Interviewer: The target is the ribonuclease P protein component from Desulfobotulus: MQGFFTKGDRLRKRGAFVKLSKTGTKVHSRYFLALFSGNAFSRPRVGITASRKVGNAVKRNRIKRLVREYFRTCGKMQVTGCLDIHVIAKREVVDQTSDRIFSSLQDLFEKIERRSGDLSA

The starting binder is this nanobody: QVQLVESGGGLVQPGGSLRLSCAASGFLIRYADMTWVRQAPGKGPEWIAVIGVEGTITRTDSTKGRFTISRDNAKNTLYLQMTSLKPEDTALYYCAKINHSTNEITYRGPGTQVTVSS

In silico complex, binder last:
Amino acid sequence: MQGFFTKGDRLRKRGAFVKLSKTGTKVHSRYFLALFSGNAFSRPRVGITASRKVGNAVKRNRIKRLVREYFRTCGKMQVTGCLDIHVIAKREVVDQTSDRIFSSLQDLFEKIERRSGDLSA
Amino acid sequence: QVQLVESGGGLVQPGGSLRLSCAASGFLIRYADMTWVRQAPGKGPEWIAVIGVEGTITRTDSTKGRFTISRDNAKNTLYLQMTSLKPEDTALYYCAKINHSTNEITYRGPGTQVTVSS
Repeated sequence: MQGFFTKGDRLRKRGAFVKLSKTGTKVHSRYFLALFSGNAFSRPRVGITASRKVGNAVKRNRIKRLVREYFRTCGKMQVTGCLDIHVIAKREVVDQTSDRIFSSLQDLFEKIERRSGDLSA
Repeated sequence: QVQLVESGGGLVQPGGSLRLSCAASGFLIRYADMTWVRQAPGKGPEWIAVIGVEGTITRTDSTKGRFTISRDNAKNTLYLQMTSLKPEDTALYYCAKINHSTNEITYRGPGTQVTVSS
């Protein structure tokens, strides 16, 4: 069927971002910042921001595609909680290889899992 | 979750060789900076070598040319090939995952003992 990325899997842009900014837990990796908090759904959801500081539309769309690919294939499995996660690309991500981007995302999701475990304790 | 399990240690005579293995689960070593560290009794940990995400290898000078770090991404396994072993190489050897952003160890295995003695 679908190991899939639908509109329901996506954070609504402004309202969800504002909520996460006020109440979310913040973690960093080399190329990304993430804001996250628990949700009332049965699965994690991810939103991605790549601003103009990470390049033109082609470069920004590449970053978003790689983050979605990472989440679908790896990131979902790294987190055990049902979390809303907003991933924000940093300027340092510009022109990085997919291997380096995925390395930074693996680190980011590892921190999300560690911090979500701490909050539950 | 994240687990690292070392094997391949043991007793070896001076001048001998050993190959250590580190089986990883819960993450992909392809996307991690991985390292071998050793700790002799009564001494602090000594960093040996790092293999980075894109295959760059950095080694400590103290084991220059004798120890080689490598990995098999398909098996999710890290290796340390040790040659020309000396009694001062006797230590607990463990593999570890490094956070690329902070250069700090985030996970390590329990280690495998290497003893070099006649």

Where do they meet?

Designer: Mainly along a target helix. Binder Tyr31 lies against target Phe102 and Ser103, while binder Arg30, Glu54 and Lys97 pair with charged residues on that helix. CDR3 also reaches target Ser29 and Arg30. Numbering is sequential along each chain, with no antibody scheme. All structures and binding effects here are computed predictions, not experimental measurements.

Interviewer: Each trial is compared with its parent, the best design so far. Is the E54T variant, in CDR2, a stronger binder than the start?

Designer: No, it is predicted to be weaker. Binder Glu54 forms a salt bridge with target Arg100 and a hydrogen bond with target Thr97. Threonine is shorter and uncharged, so it probably gives up that pairing, though the variant cannot be placed reliably.

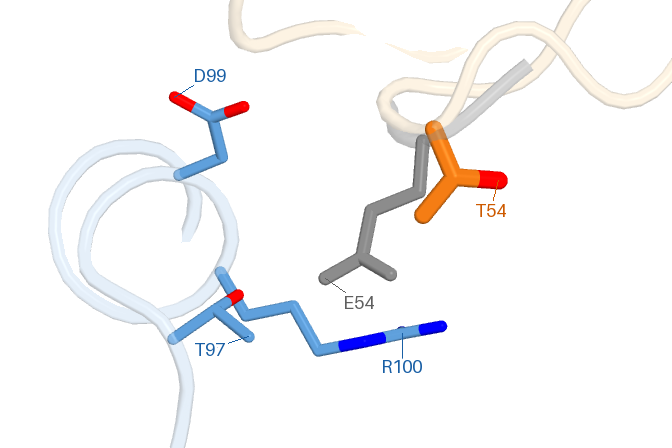
E54T beside target Thr97, Asp99 and Arg100, with the old side chain gray, the new one orange and target residues blue. Dashes in these pictures mark polar contacts in a single prediction; the discussion ignores those that don't recur across predictions.

Interviewer: Is Y31M in CDR1, with V53L in CDR2, a favorable change?

Designer: No, it is modelled as unfavorable. Binder Tyr31 covers target Phe102 and Ser103, and binder Val53 rests on target Asp99 and Ser103. The replacements are hydrophobic but may fit less snugly. Their placement is uncertain, and neither can be blamed alone.

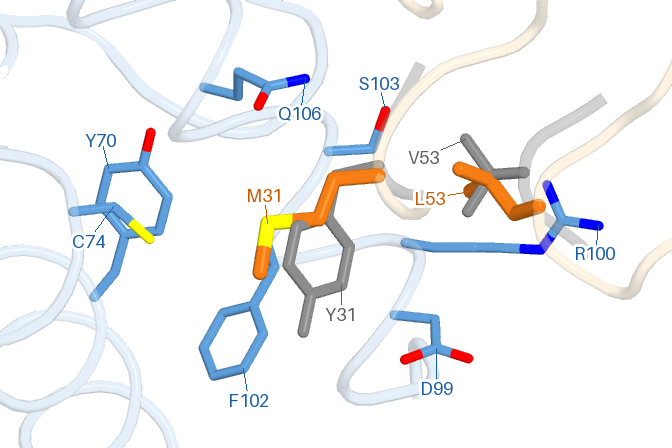
Y31M and V53L near target Asp99, Phe102 and Ser103.

Interviewer: Does binding get worse or better with E54Q plus S101G in CDR3?

Designer: Worse, the prediction suggests, with no dependable structure. Glutamine keeps the length of binder Glu54 but lacks the charge that complements target Arg100. Glycine removes the side chain of binder Ser101, which lies against target Ser29 and Arg30. Either loss could matter.

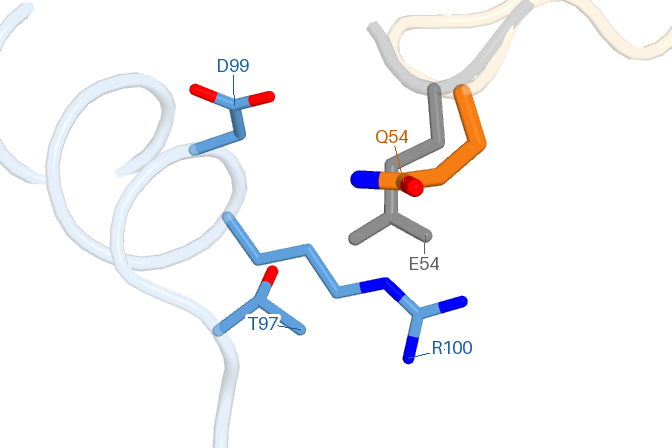
E54Q with target Thr97, Asp99 and Arg100.

Interviewer: Would swapping the parent for A32V, in CDR1, improve the binder?

Designer: No, that is a predicted setback. Binder Ala32 only grazes target Gln106, so its contacts explain little. A branched side chain might crowd the loop, but the variant's geometry is unresolved.

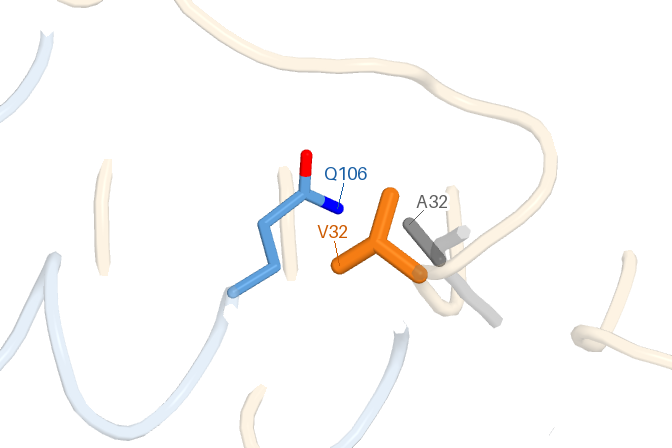
A32V beside target Gln106.

Interviewer: Does V53Y, with Y107N in CDR3, strengthen binding?

Designer: No, computed binding gets weaker, and the docking is uncertain. Tyrosine may be too bulky where binder Val53 meets the helix. Binder Tyr107, which brushes target Glu110 and Arg114, loses its ring at the same time.

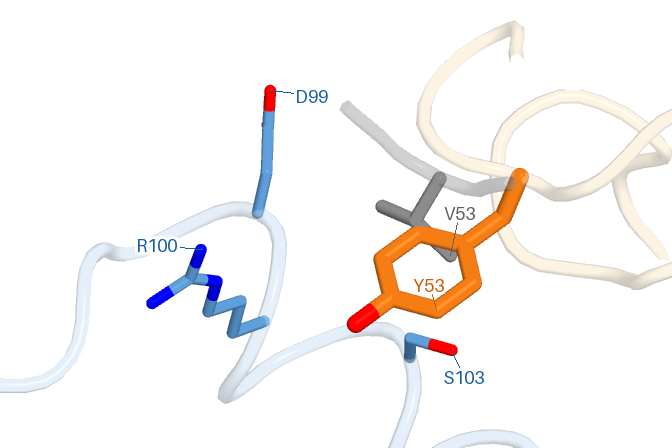
V53Y near target Asp99, Arg100 and Ser103.

Interviewer: Which better describes L28Q in CDR1 together with E54Q, stronger or weaker?

Designer: Weaker, by prediction, with no clear bound arrangement. Binder Leu28 hydrogen-bonds to target Gln106 through its backbone, which glutamine could in principle preserve. Losing the charge facing target Arg100 is again a plausible cause, though it is not isolated.

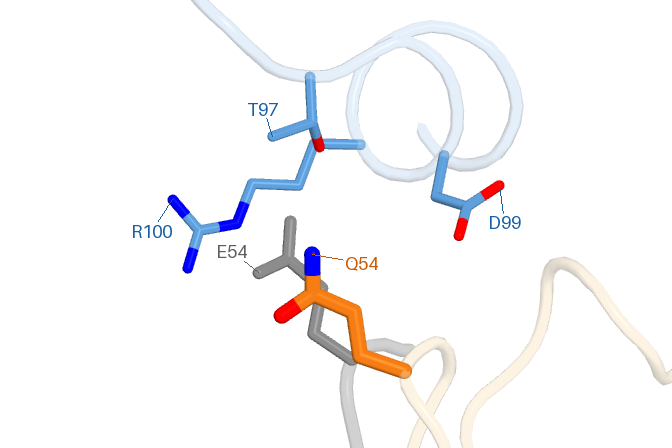
E54Q beside target Thr97, Asp99 and Arg100.

Interviewer: Is the variant with Y31Q and V53N a stronger binder than the parent?

Designer: No, it is expected to be weaker. Polar amides replace the ring against target Phe102 and the valine against target Asp99 and Ser103. Amides are costly to strip of water, which may matter, although their positions here are unreliable.

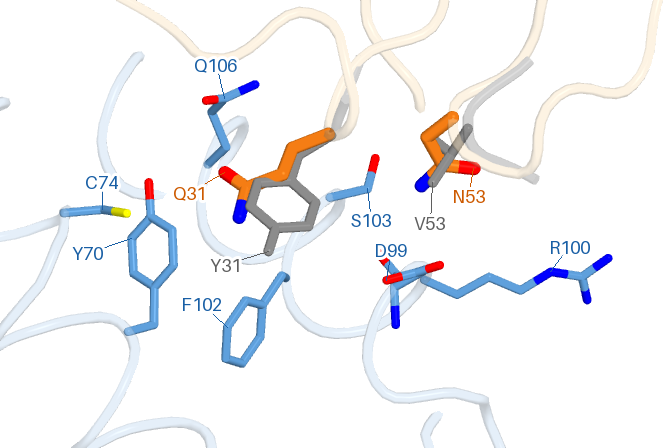
Y31Q and V53N laid onto the parent's pose, near target Asp99, Phe102 and Ser103.

Interviewer: Could you say whether Y31L, with H100W in CDR3, is favorable?

Designer: Yes, it is predicted to be favorable, and it becomes the parent. Binder Leu31 keeps tyrosine's contacts with target Phe102 and Ser103, adding packing and a backbone hydrogen bond to target Gln106. Binder Trp100 lies across target Arg30 and Tyr31, but histidine's backbone bonds to target Arg30 and Asp107 disappear, as does the bond from binder Glu54 to target Thr97. Better packing may outweigh those losses, though neither substitution can take sole credit.

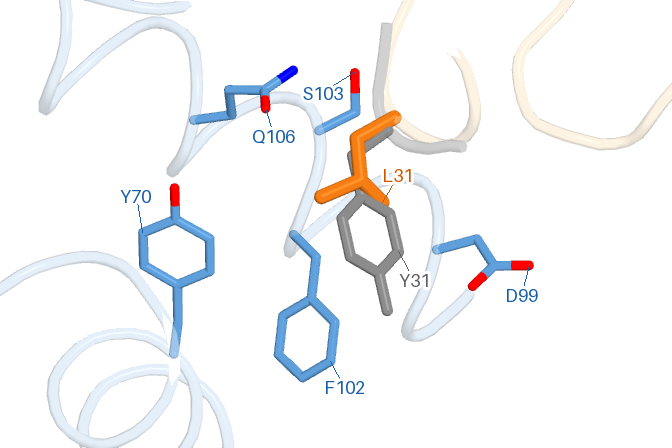
Y31L with target Phe102, Ser103 and Gln106.

Interviewer: Does binding get worse or better with G52R in CDR2?

Designer: Better, according to the model, so binder Arg52 is carried forward. Like the glycine, it makes only glancing contact with target Arg100, and the contacts do not explain the gain.

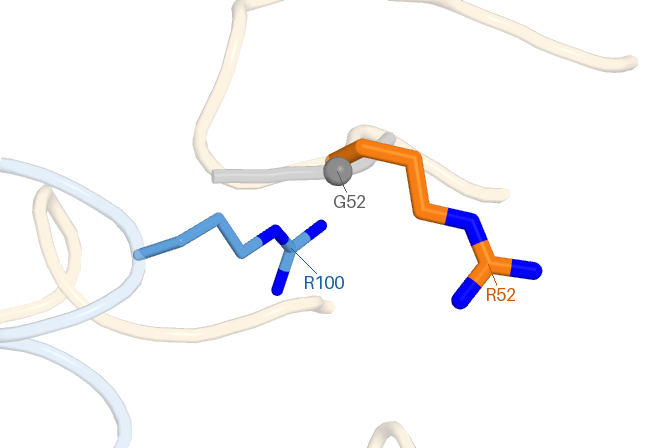
G52R beside target Arg100.

Interviewer: Would taking F27W in CDR1 with R52E improve on this parent?

Designer: No, it is a large predicted setback, without a trustworthy pose. Binder Phe27 only skims target Gln106 and Glu110, as binder Arg52 does target Arg100. The larger ring or the reversed charge could be responsible.

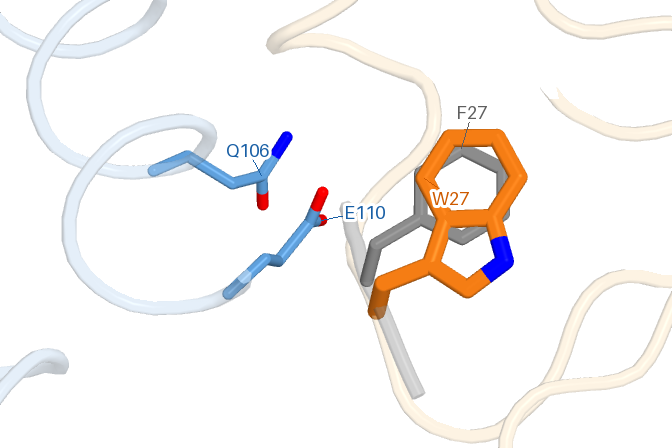
F27W laid onto the parent's pose, near target Gln106 and Glu110.

Interviewer: Does R52Y alone strengthen binding?

Designer: No, modelled binding gets far weaker, and the complex is poorly defined. Arginine seems to supply something that tyrosine cannot, although its faint contact with target Arg100 does not reveal what.

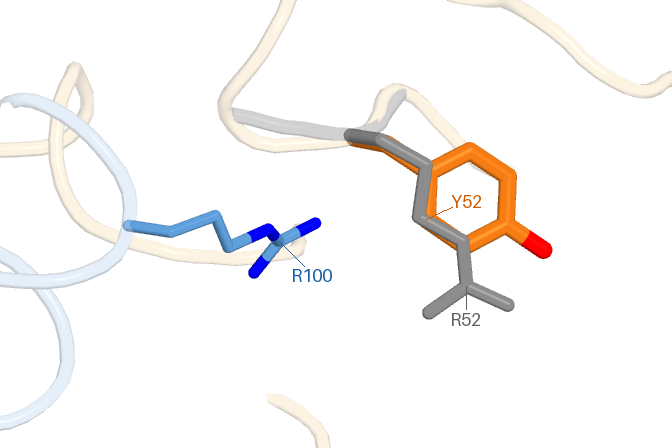
R52Y laid onto the parent's pose, beside target Arg100.

Interviewer: Is L28N better described as stronger or weaker than the parent?

Designer: Much weaker, in the prediction, with no settled placement. The bond from binder Leu28 to target Gln106 uses the backbone, so it does not explain this. Asparagine might favor a different CDR1 shape.

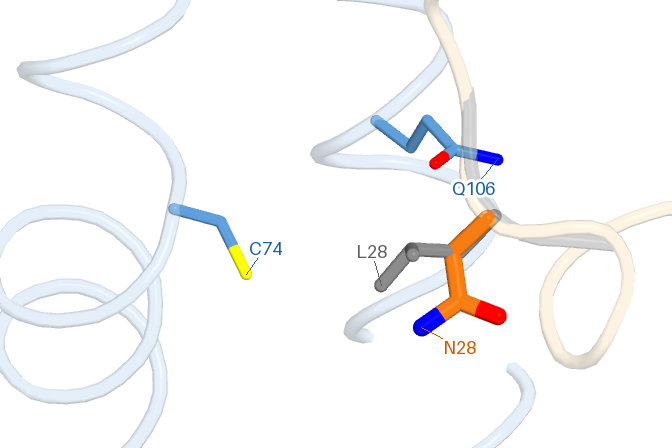
L28N laid onto the parent's pose, near target Cys74 and Gln106.

Interviewer: Is V53Q, with K97S in CDR3, a stronger binder?

Designer: No, it is computed to be far weaker. Binder Ser97 loses lysine's salt bridges to target Asp107 and Glu110. Binder Gln53 just grazes target Ser103, whereas valine sits against target Asp99 and Arg100. The nanobody shifts, gaining packing on target Cys74, Gln78 and Gln106, but binder Asp33 and Glu54 lose their bridges to target Arg100, and binder Leu31 its bond to target Ser103. The new packing apparently cannot compensate.

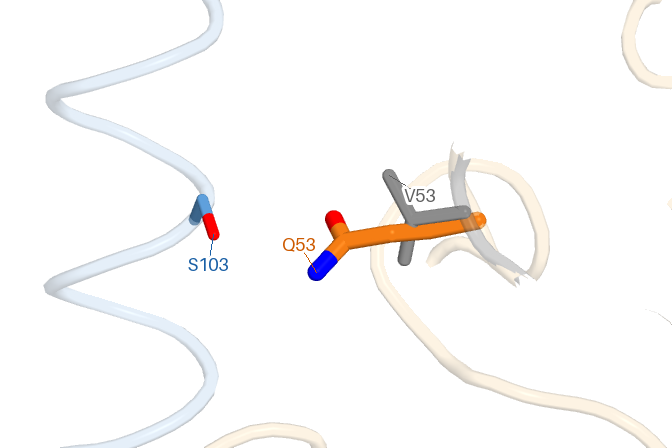
V53Q beside target Ser103, with the parent laid onto the new pose.

Interviewer: Is F27V with A32V a favorable change?

Designer: No, it is predicted to be strongly unfavorable, and its structure is doubtful. Both binder positions touch the helix only lightly, around target Gln106. Removing a ring at one and adding bulk at the other may distort CDR1.

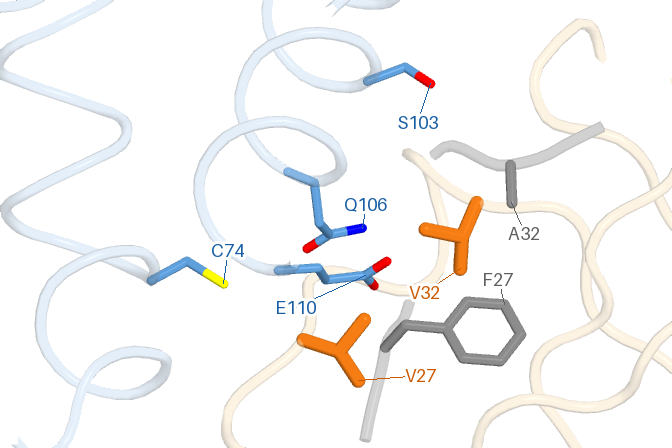
F27V and A32V near target Ser103, Gln106 and Glu110.

Interviewer: Can you tell me whether binding gets worse or better with L28H?

Designer: Most likely neither, by the model, so the parent stays. Binder His28 keeps the backbone bond to target Gln106, and binder Phe27 settles against that same residue. Leucine therefore seems replaceable here, though not by just anything.

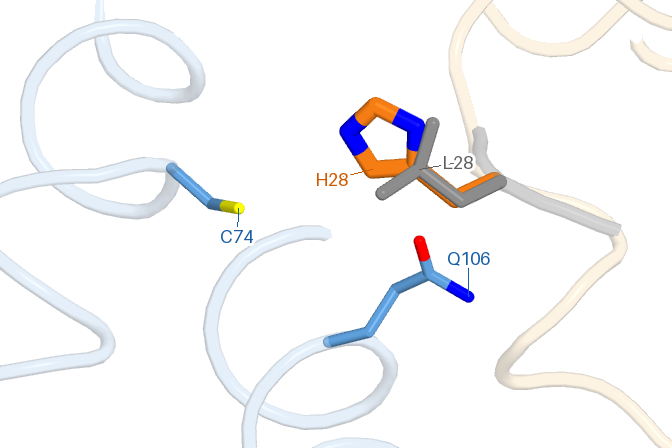
L28H with target Cys74 and Gln106.

Interviewer: Would switching to L28M with D33H, both in CDR1, be an improvement?

Designer: No, a major setback is predicted, with the binding arrangement unclear. Binder Asp33 forms a salt bridge with target Arg100, which a mostly neutral histidine is unlikely to replace. Methionine, at the position bonded to target Gln106, may also contribute.

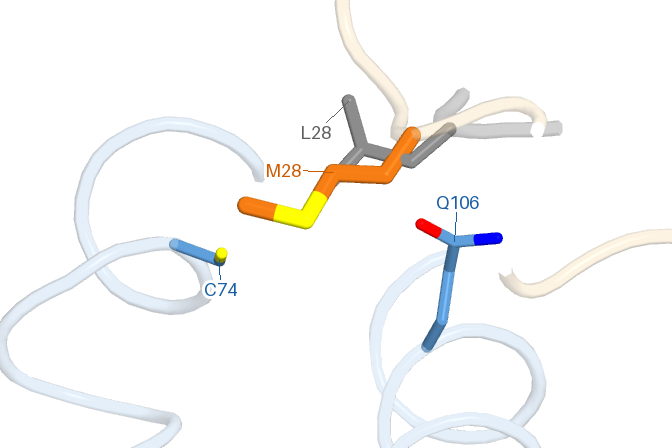
L28M near target Cys74 and Gln106.

Interviewer: Does V53F strengthen binding?

Designer: No, predicted binding gets far weaker. Binder Phe53 keeps valine's packing against target Asp99 and Arg100 and adds target Ser103, but binder Asp33 loses its bridge to target Arg100. The ring may disturb a charge pair worth more than the added contact.

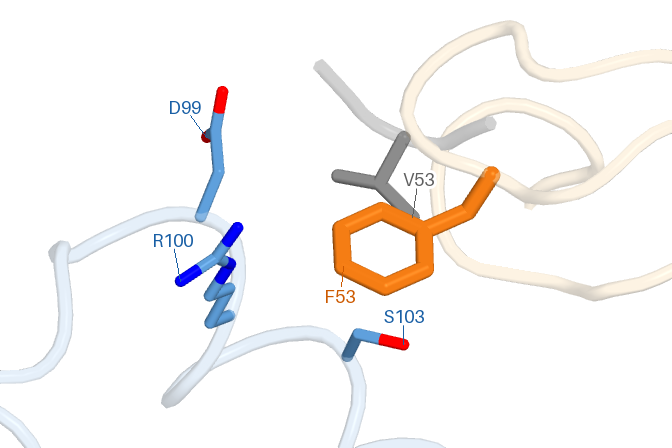
V53F with target Asp99, Arg100 and Ser103.

Interviewer: Which describes N99D with W100H, both in CDR3, stronger or weaker?

Designer: Stronger, as modelled, and both are kept. Binder Asn99 has no lasting target contact, whereas aspartate there bridges to target Lys111, despite the like charge of target Asp107 nearby. Binder His100 still rests on target Arg30 and Arg100 but gives up tryptophan's contact with target Tyr31, and binder Phe27 closes onto target Gln106. The new bridge may help, but the substitutions are not separated.

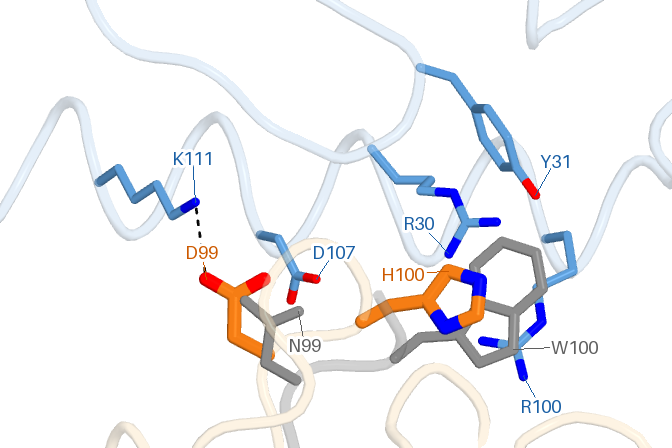
W100H and N99D with target Arg30, Tyr31, Arg100, Asp107 and Lys111.

Interviewer: Is the CDR1 variant with R30H and L31S stronger than that parent?

Designer: No, it is expected to be far weaker, and it cannot be positioned with confidence. Histidine probably forfeits the bridge from binder Arg30 to target Asp99, while serine offers little of leucine's surface to target Phe102 and Ser103.

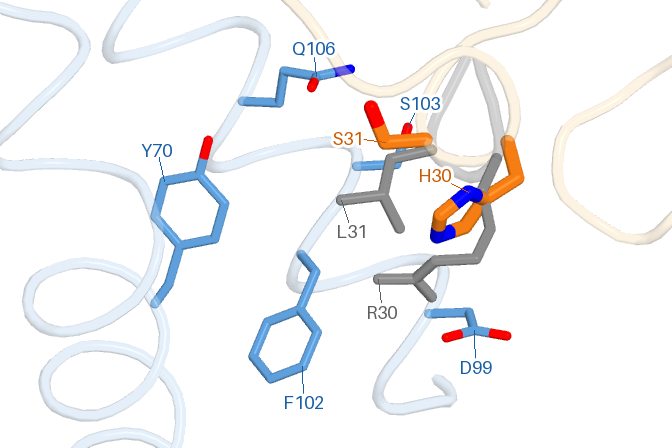
L31S and R30H laid onto the parent's pose, near target Asp99, Phe102 and Ser103.

Interviewer: Which design ranks best overall?

Designer: The one carrying Y31L, G52R and N99D, with binder position 100 back at histidine. It ranks far above the start in the predictions, and its modelled interface is confident.

Its sequence is: QVQLVESGGGLVQPGGSLRLSCAASGFLIRLADMTWVRQAPGKGPEWIAVIRVEGTITRTDSTKGRFTISRDNAKNTLYLQMTSLKPEDTALYYCAKIDHSTNEITYRGPGTQVTVSS

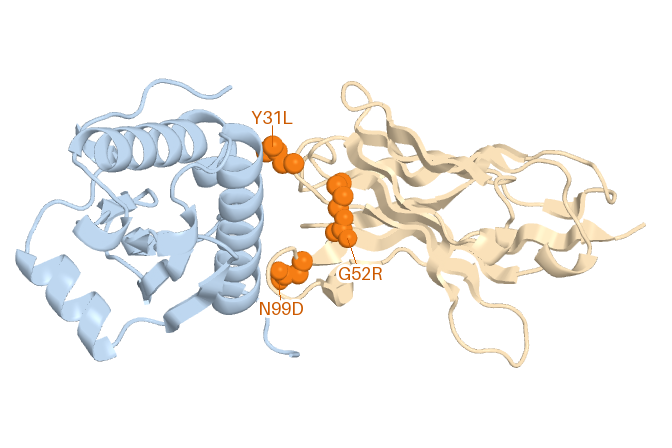
The final complex, with the target pale blue, the binder pale orange and side chains that differ from the start as orange spheres.

Interviewer: What does this target want from a binder?

Designer: The predictions favor compact packing on the helix, surrounded by complementary charges. Binder Leu31 covers target Phe102 and Ser103, binder Val53 fits against target Asp99 and Arg100, and the CDR1 backbone bonds to target Ser103 and Gln106. In CDR3, binder His100 and Ser101 rest on target Arg30.

Acidic binder residues suit positions 33 and 54, facing target Arg100, and probably 99, facing target Lys111. Basic ones suit position 30, facing target Asp99, and 97, facing target Asp107 and Glu110. Arginine is also favored at binder position 52, for unclear reasons.

The predictions argue against removing those charges, though much of that evidence comes from paired substitutions. The clearest things to avoid in the binder are asparagine at 28, valine at 32, tyrosine at 52, phenylalanine at 53 and threonine at 54.